# Fitting a minibinder to YtrA

A methionine stands beside a proline on a helix of YtrA, an HTH-type transcriptional repressor from Gammaproteobacteria. It offers a flexible, greasy side chain in a site otherwise rich in polar and charged residues. Our binder is a 92-residue miniprotein. All structures and effects on binding here are computed, not measured.

Target sequence: MFSLQPSSGIPIYQQIVDQVRSQIASGGLTAGASLPSVRSMASDLGVNPMTVSKAYSILERDEVVVRRPGVGMLVSQNTQSPTDLLKPKATELAESARALGMSRDQLLALVAIQWKGEDV

Starting binder: SEAERISDEYEDAFASAMDKFLDKLAASSSSSSSAEEEREEADEAFFWAFDNVPENSPEYKEFKRKASKAKTLDDFRDIIRYLKSLMERAQQ

Co-folded model of the target and the binder:
Amino acid sequence: MFSLQPSSGIPIYQQIVDQVRSQIASGGLTAGASLPSVRSMASDLGVNPMTVSKAYSILERDEVVVRRPGVGMLVSQNTQSPTDLLKPKATELAESARALGMSRDQLLALVAIQWKGEDV
Amino acid sequence: SEAERISDEYEDAFASAMDKFLDKLAASSSSSSSAEEEREEADEAFFWAFDNVPENSPEYKEFKRKASKAKTLDDFRDIIRYLKSLMERAQQ
């Protein structure tokens, strides 16, 4: 589910783009999955349909999604690199860690520990 | 308010026409350089029109008239040509 922050200074269409990419990276949207229609997404988010259209155009141009006539916008089978897929989650983690007062090195160490799924 | 409701219709009209064009364009051709260029021209025209063509303008009324009659890909190309002409006049 998408969560917009109108006061963040980031344009709403860019937030939609970023969150679609994040959902793909996290597995919330898989290859071949349908995005909501422009109208449905705009209604659900309470935003201008043209804002959603702009976000979807950016995603289509970047080949993150593909338009299927009569069906809608689908997540592309030709997906992003591993780095691109994980970037939104990494950004969120870094922001959260900084807000909690963690240093960069502390965060990197935490991530390294989690790499193997180690027990405490 | 009525102003907010009027704005919603205005916003929906451009998005609806744009979406119909893009679906018809995709149905008429596979991903090609020519189709991608036409899509980008349409994006530019529709996004500009949304930002610059007021709901109470004769230009918006003409757009709505064309959109209400549009059925074929060429009909939507006429709409895009019209919007591009408005954009080009405004950018002189």
């Amino acid at each position: 589910m998408f969560s917009l922050q109108p006061s963040s200074g980031i344009p709403i269409y860019q937030q939609i783009v970023d969150q679609v990419r994040s959902q793909i990276a996290s597995g919330g949207l898989t290859a071949g999955a349908s995005l909501p229609s422009v109208r449905s997404m705009a209604s659900d988010l309470g935003v201008n349909p043209m804002t959603v259209s702009k976000a979807y155009s950016i995603l289509e141009r970047d080949e993150v999604v593909v338009r299927r006539p009569g069906v809608g916008m689908l997540v592309s089978q030709n997906t992003q690199s591993p780095t691109d897929l994980l970037k939104p989650k990494a950004t969120e983690l870094a922001e959260s860690a900084r807000a909690l007062g963690m240093s960069r090195d502390q965060l990197l160490a935490l991530v390294a520990i989690q790499w193997k799924g180690e027990d405490v | 308010s009525e102003a907010e409701r009027i704005s919603d219709e205005y916003e929906d009209a451009f998005a609806s026409a744009m979406d119909k064009f893009l679906d018809k364009l995709a149905a008429s051709s596979s991903s090609s350089s020519s189709a991608e260029e036409e899509r980008e021209e349409a994006d530019e025209a529709f996004f500009w029109a949304f930002d610059n063509v007021p709901e109470n303008s004769p230009e918006y009324k003409e757009f709505k008239r064309k959109a209400s009659k549009a059925k074929t890909l060429d009909d939507f190309r006429d709409i895009i040509r019209y919007l591009k002409s408005l954009m080009e006049r405004a950018q002189q």

The methionine is the target's M50. At the start, the binder's second helix runs from there to target R67 and P69, while its third helix lies along target M50, S53, K54, S57 and E60. Each round applies swaps to the best binder so far, called the reference. Swapped residues always belong to the binder, and the residues they touch belong to the target.

## Round 1: R39M/F46I

Both swaps fall in the third helix, where binder R39 rests against target E60 and F46 grazes M50. Relative to the reference, R39M/F46I is predicted to make a poorer binder. No reliable pose emerges. Losing a positive charge near E60 or an aromatic ring near M50 could be responsible.

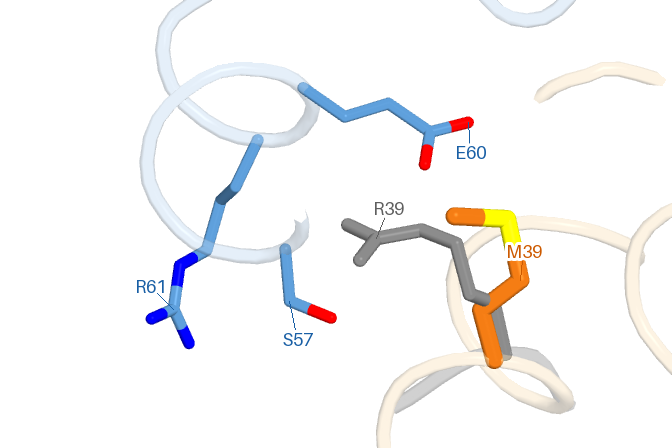
R39M laid onto the earlier pose near target S57, E60 and R61, with the old side chain gray, the new one orange and target residues blue. Here and below, any dashes link polar atoms that lie close in one sampled model; some don't hold up in repeat predictions, and the text doesn't count them.

## Round 2: M18Y/D19E

In the second helix, M18 only brushes target M50, S53 and S57, while D19 forms a salt bridge with R67. Predicted affinity goes up sharply, and M18Y/D19E becomes the reference.

Y18 packs against S53 and hydrogen-bonds to S57. E19, one methylene longer than aspartate, keeps the salt bridge while reaching V38 and hydrogen-bonding to S53. Binder R39 also gains hydrogen bonds to S57. Supplying partners for the target's serines probably helps, though the credit is shared.

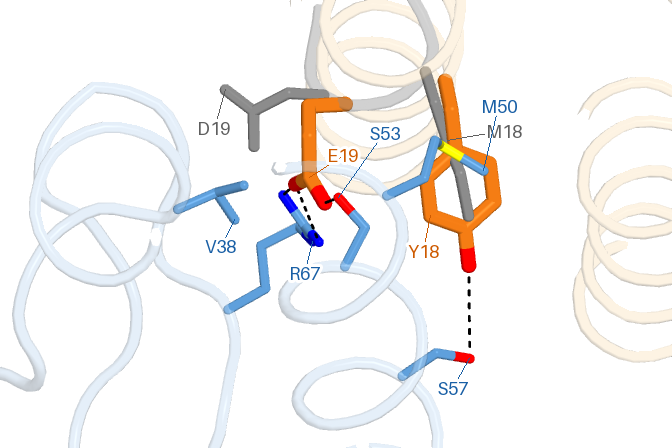
M18Y/D19E with target V38, M50, S53, S57 and R67.

## Round 3: D23Q/A26V

Further along that helix, D23 also pairs with target R67, and A26 nestles against R67 and P69. In this variant, the binder's modelled hold is much weaker, and its placement is uncertain. Glutamine gives up the negative charge, while branched valine suits a helix less well and may crowd the target.

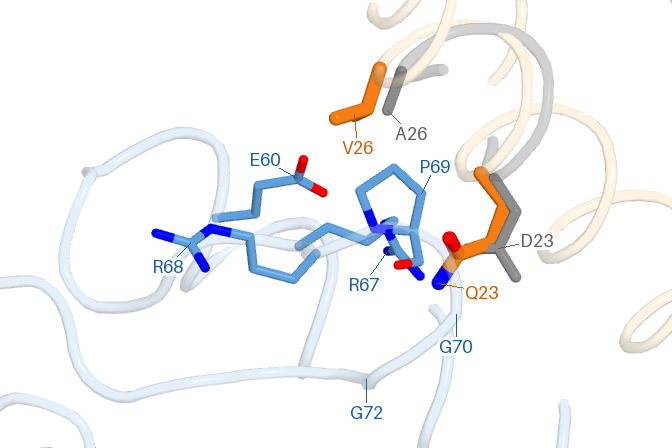
D23Q/A26V near target E60, R67 and P69.

## Round 4: E11Q/K66L

E11, in a loop, lightly touches target N48, and K66, in the fourth helix, has no lasting contact. By prediction, the pair neither helps nor hurts binding, so the reference stays. Q11 packs against N48 and P49, L66 remains out of contact, and binder F47 leaves S53. The charge at position 11 appears dispensable.

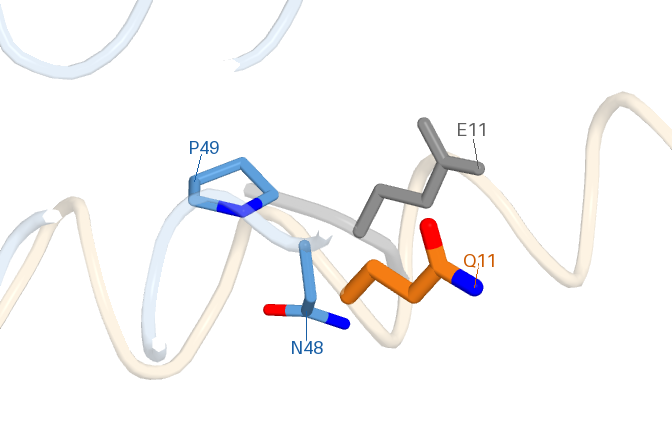
E11Q beside target N48 and P49.

## Round 5: S33E/D43L

In the third helix, S33 has no regular partner, whereas D43 hydrogen-bonds to target S57. When S33E/D43L is introduced, predicted binding is greatly weakened, and no dependable pose remains. Leucine cannot accept a hydrogen bond from serine, making D43L the likelier cause.

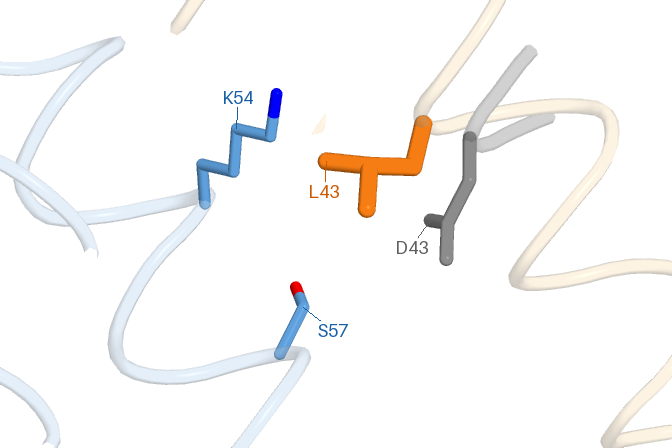
D43L near target K54 and S57.

## Round 6: E11R/F14E

E11 skims target N48, and F14, in the second helix, lies against M50. The variant's computed affinity probably stays level with the reference, which is retained. R11 makes a backbone hydrogen bond with N48, and E14 still packs against M50. Glutamate's methylenes may supply enough nonpolar surface here.

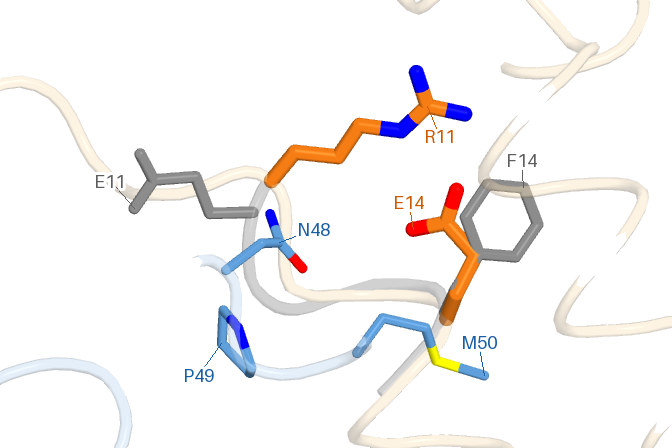
E11R/F14E with target N48, P49 and M50.

## Round 7: Y18F/A27M

Y18 rests on target S53 and hydrogen-bonds to S57, while A27, late in the second helix, meets P69. These swaps are expected to make a poorer binder than the reference.

F18 packs against both serines but lacks the hydroxyl for the hydrogen bond, plausibly the main cost. M27 still meets P69, which binder D23 now also touches, and binder F47 loses S53.

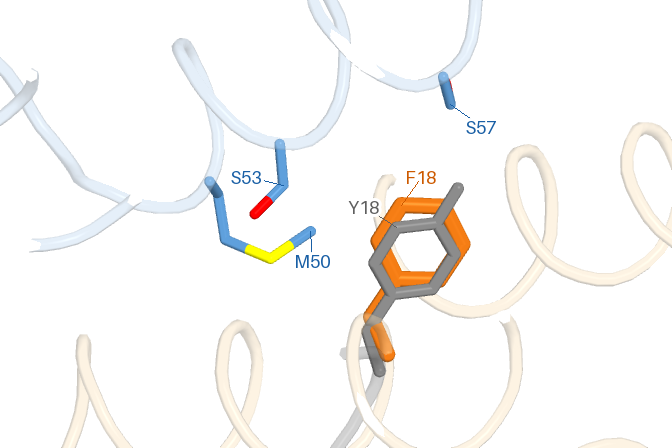
Y18F with target M50, S53 and S57.

## Round 8: E11Q/A26W

E11 makes its glancing contact with target N48, and little A26 fits against R67 and P69. Predicted affinity goes down steeply, with no convincing pose. Since E11Q was tolerated in round 4, suspicion falls on tryptophan. Together with the valine variant, this suggests little room at position 26.

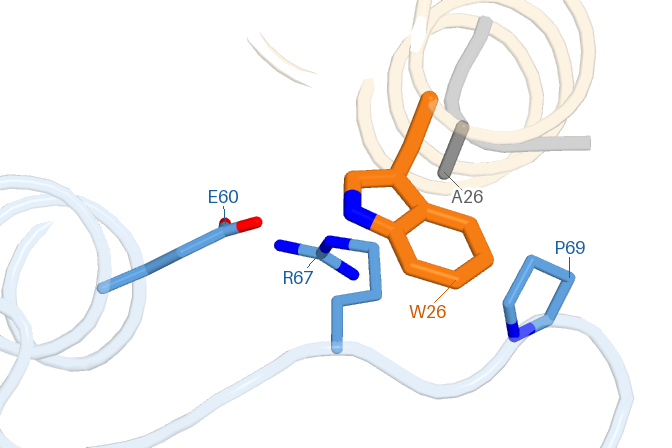
A26W near target E60, R67 and P69.

## Round 9: S29M/K66L

Neither S29, at the end of the second helix, nor K66 steadily touches the target. In this variant, the predicted hold is weaker. The new residues find no partners either, so contacts do not explain the loss. K66L's presence in the neutral round 4 points tentatively to S29M.

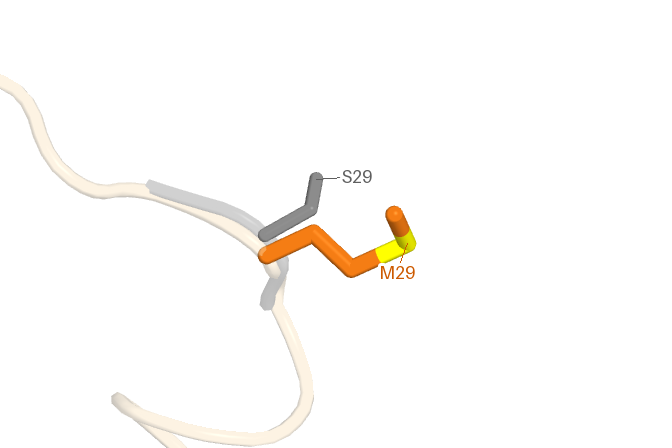
S29M, with the old binder laid onto the new pose and no target residue close enough to draw.

## Round 10: A15Y/L22W

In the second helix, A15 sits against target P49 and M50, and L22 against R67. Enlarging both hurts modelled binding badly.

Y15 adds contacts with target V38 and R39, W22 stays on R67, and binder D51 gains a salt bridge with K54. However, Y18 loses its hydrogen bond to S57, and E19 loses V38 and its bond to S53. The added bulk probably shifts the helix away from its polar partners, so a larger footprint need not mean a better fit.

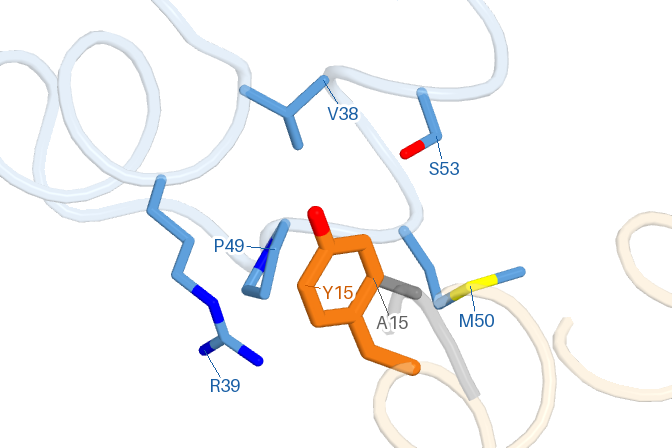
A15Y with target V38, R39, P49, M50 and S53.

## Round 11: E11W/E19R

E11 lies loosely by target N48, whereas E19 engages V38, S53 and R67. With E11W/E19R in place, predicted binding is severely weakened and the pose is unresolved. Arginine at 19 would face the positive R67, likely turning attraction into repulsion, though the tryptophan may contribute.

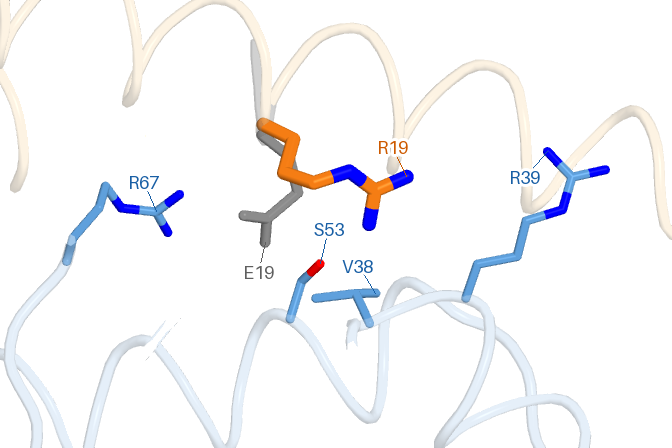
E19R laid onto the earlier pose near target V38, R39, S53 and R67.

## Round 12: A15F/R39Y

A15 tucks against target P49 and M50, while binder R39 hydrogen-bonds to S57 and forms a salt bridge with E60. The variant's computed affinity probably sinks far below the reference, and no trustworthy pose is found. A ring at 15 may again be too large, and tyrosine at 39 forfeits the charge pairing.

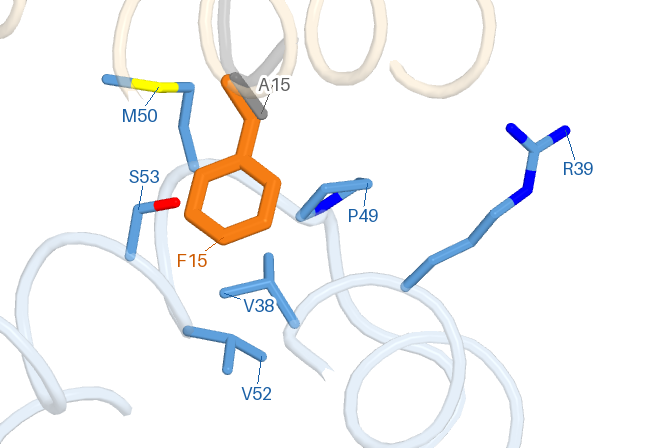
A15F laid onto the earlier pose near target V38, P49, M50 and S53.

## Round 13: E19D/F46Y

E19 spans target V38, S53 and R67, and F46 just reaches M50. Relative to the reference, E19D/F46Y is predicted to make a much poorer binder.

D19 now only grazes those partners, and Y46 remains marginal at M50. Binder F47 loses S53, while E11 picks up P49. Aspartate did bridge to R67 in the starting design, but in this setting it seems too short. The new hydroxyl at 46 may carry its own cost.

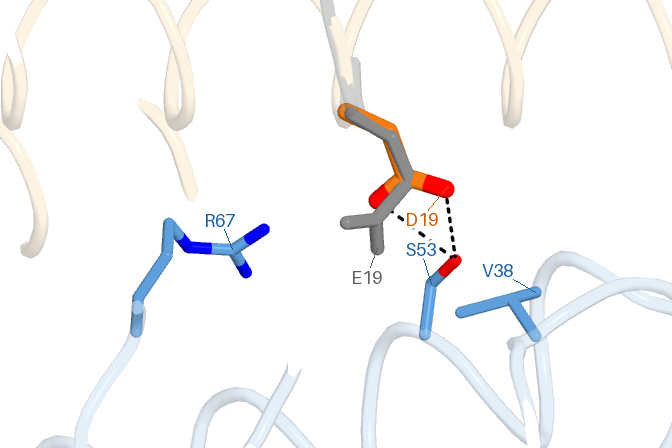
E19D with target V38, S53 and R67.

## Round 14: E19Y/R39F

Binder E19 and R39 each combine a salt bridge, to target R67 and E60 respectively, with hydrogen bonding to a serine. Predicted affinity drops heavily, and the binder cannot be placed with confidence. Uncharged rings can form neither salt bridge, a likely reason.

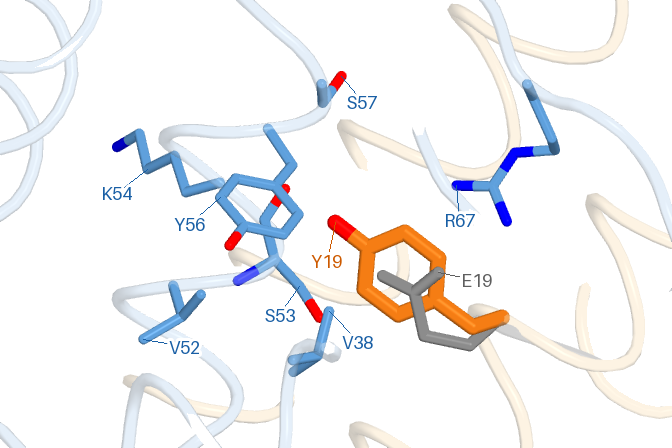
E19Y laid onto the earlier pose near target V38, S53, S57 and R67.

## Round 15: S16D/S30G

S16, in the second helix, and S30, in the following loop, have no steady target contacts. In the S16D/S30G variant, the modelled hold is stronger, and it becomes the reference.

D16 comes lightly against the target's R39, and G30 has no partner. Charge attraction and a more accommodating turn are possible reasons, but the contacts explain little.

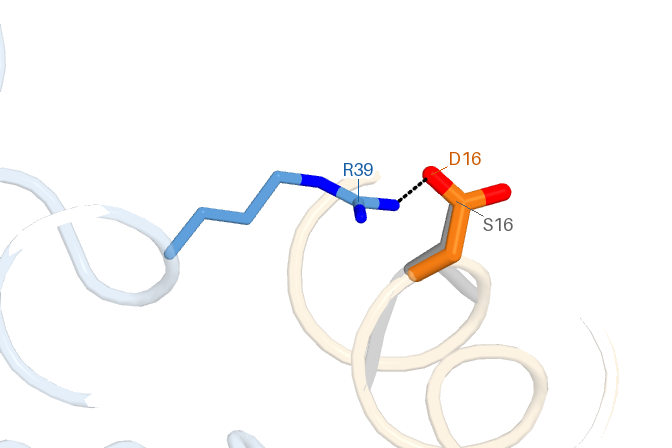
S16D beside target R39.

## Round 16: A27Y/R39H

A27 touches target P69, and binder R39 engages S57 and E60. Exchanging both helps predicted binding, giving a new reference.

Y27 packs against P69, a favorable sort of pairing between aromatic and proline rings, and binder A26 regains contact with R67. H39 keeps a hydrogen bond to S57 and packs against E60 without a salt bridge. That bridge thus looks less necessary than earlier rounds implied, and a compact polar ring may suffice. Either swap could account for the gain.

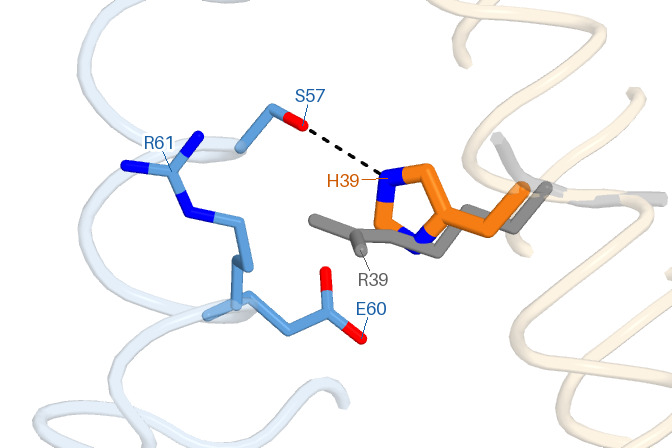
R39H with target S57, E60 and R61.

## Round 17: E2A/D43T

E2, in the first helix, has no stable contact, while D43 hydrogen-bonds to target S57. When E2A/D43T is introduced, binding is predicted to be much weakened.

A2 has no partner, and T43 barely reaches S57. Binder D12 also loses its packing and hydrogen bond with N48, although E11 gains packing on N48 and P49, and Y18 on S57. With round 5, this suggests that position 43 needs its carboxylate.

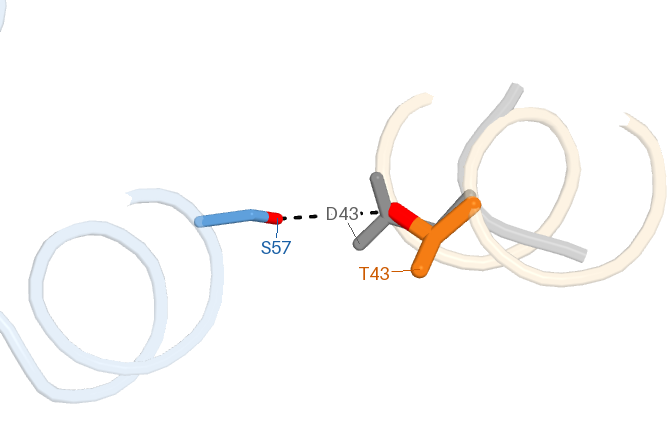
D43T beside target S57.

## Round 18: I6P/A17M

I6 and A17, in the first and second helices, have no sustained contact with the target. The variant's computed affinity probably falls below the reference. Neither new residue engages the target, but binder D12 lets go of N48. Proline disrupts helices and may disturb the loop that carries D12.

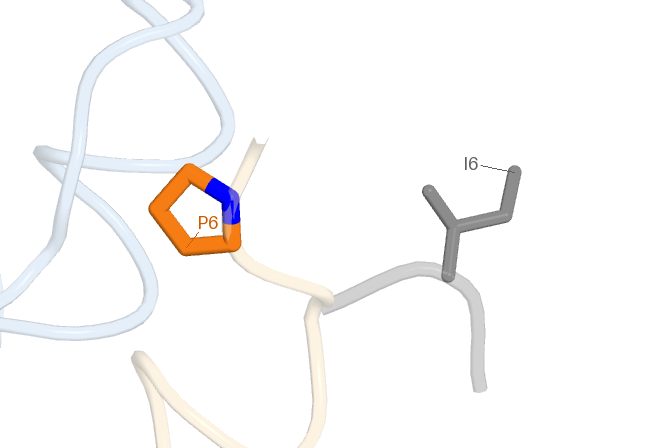
I6P, with the old binder laid onto the new pose and no target residue near enough to show.

## Round 19: E11Q/H39R

E11 now brushes target P49, and H39 hydrogen-bonds to S57 while resting on E60. Relative to the reference, E11Q/H39R is expected to make a far poorer binder.

Q11 packs against N48, but the restored arginine lies against the like-charged target R61. Binder D12 abandons N48 for a salt bridge with the target's R39, and binder F47 loses S53. Repulsion from R61 is a plausible cause. Arginine served earlier designs, so its fit seems to depend on the surrounding residues.

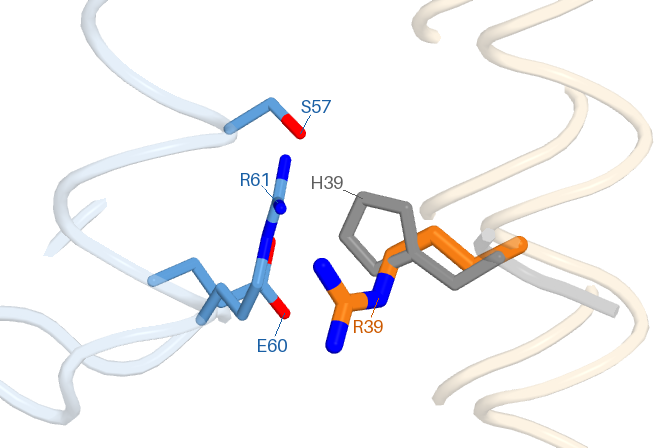
H39R with target S57, E60 and R61.

## What YtrA asks of a binder

The best design comes from round 16 and carries S16D/M18Y/D19E/A27Y/S30G/R39H. It is predicted to bind far better than the start, with a confidently modelled interface.

Final binder: SEAERISDEYEDAFADAYEKFLDKLAYSSGSSSSAEEEHEEADEAFFWAFDNVPENSPEYKEFKRKASKAKTLDDFRDIIRYLKSLMERAQQ

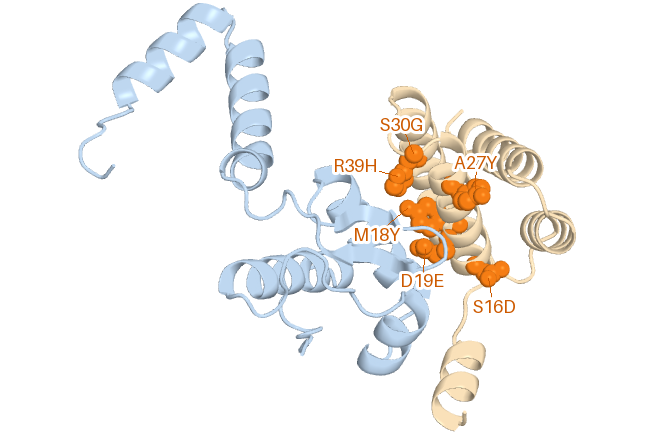
The final complex, with the target pale blue, the binder pale orange and side chains that differ from the start as orange spheres.

The predictions favor polar partners for the target's serines: binder Y18, H39 and D43 for S57, and E19 for S53. They favor acids facing target R67, with glutamate at binder position 19 and aspartate at 23, and L22 packing alongside. Binder F14, A15, Y18, F46, F47 and F50 cover target M50, while D12 holds N48 and Y27 rests on P69. Binder positions 11 and 14 tolerate some variation.

Because every swap came paired, individual preferences remain inferences. The predictions argue against enlarging the binder's alanines at 15 and 26, removing the hydroxyl at 18, shortening or reversing the charge at 19, replacing the acids at 23 and 43, and putting proline in the first helix. At binder position 39, they favor histidine over hydrophobic side chains or an arginine that can stray toward target R61.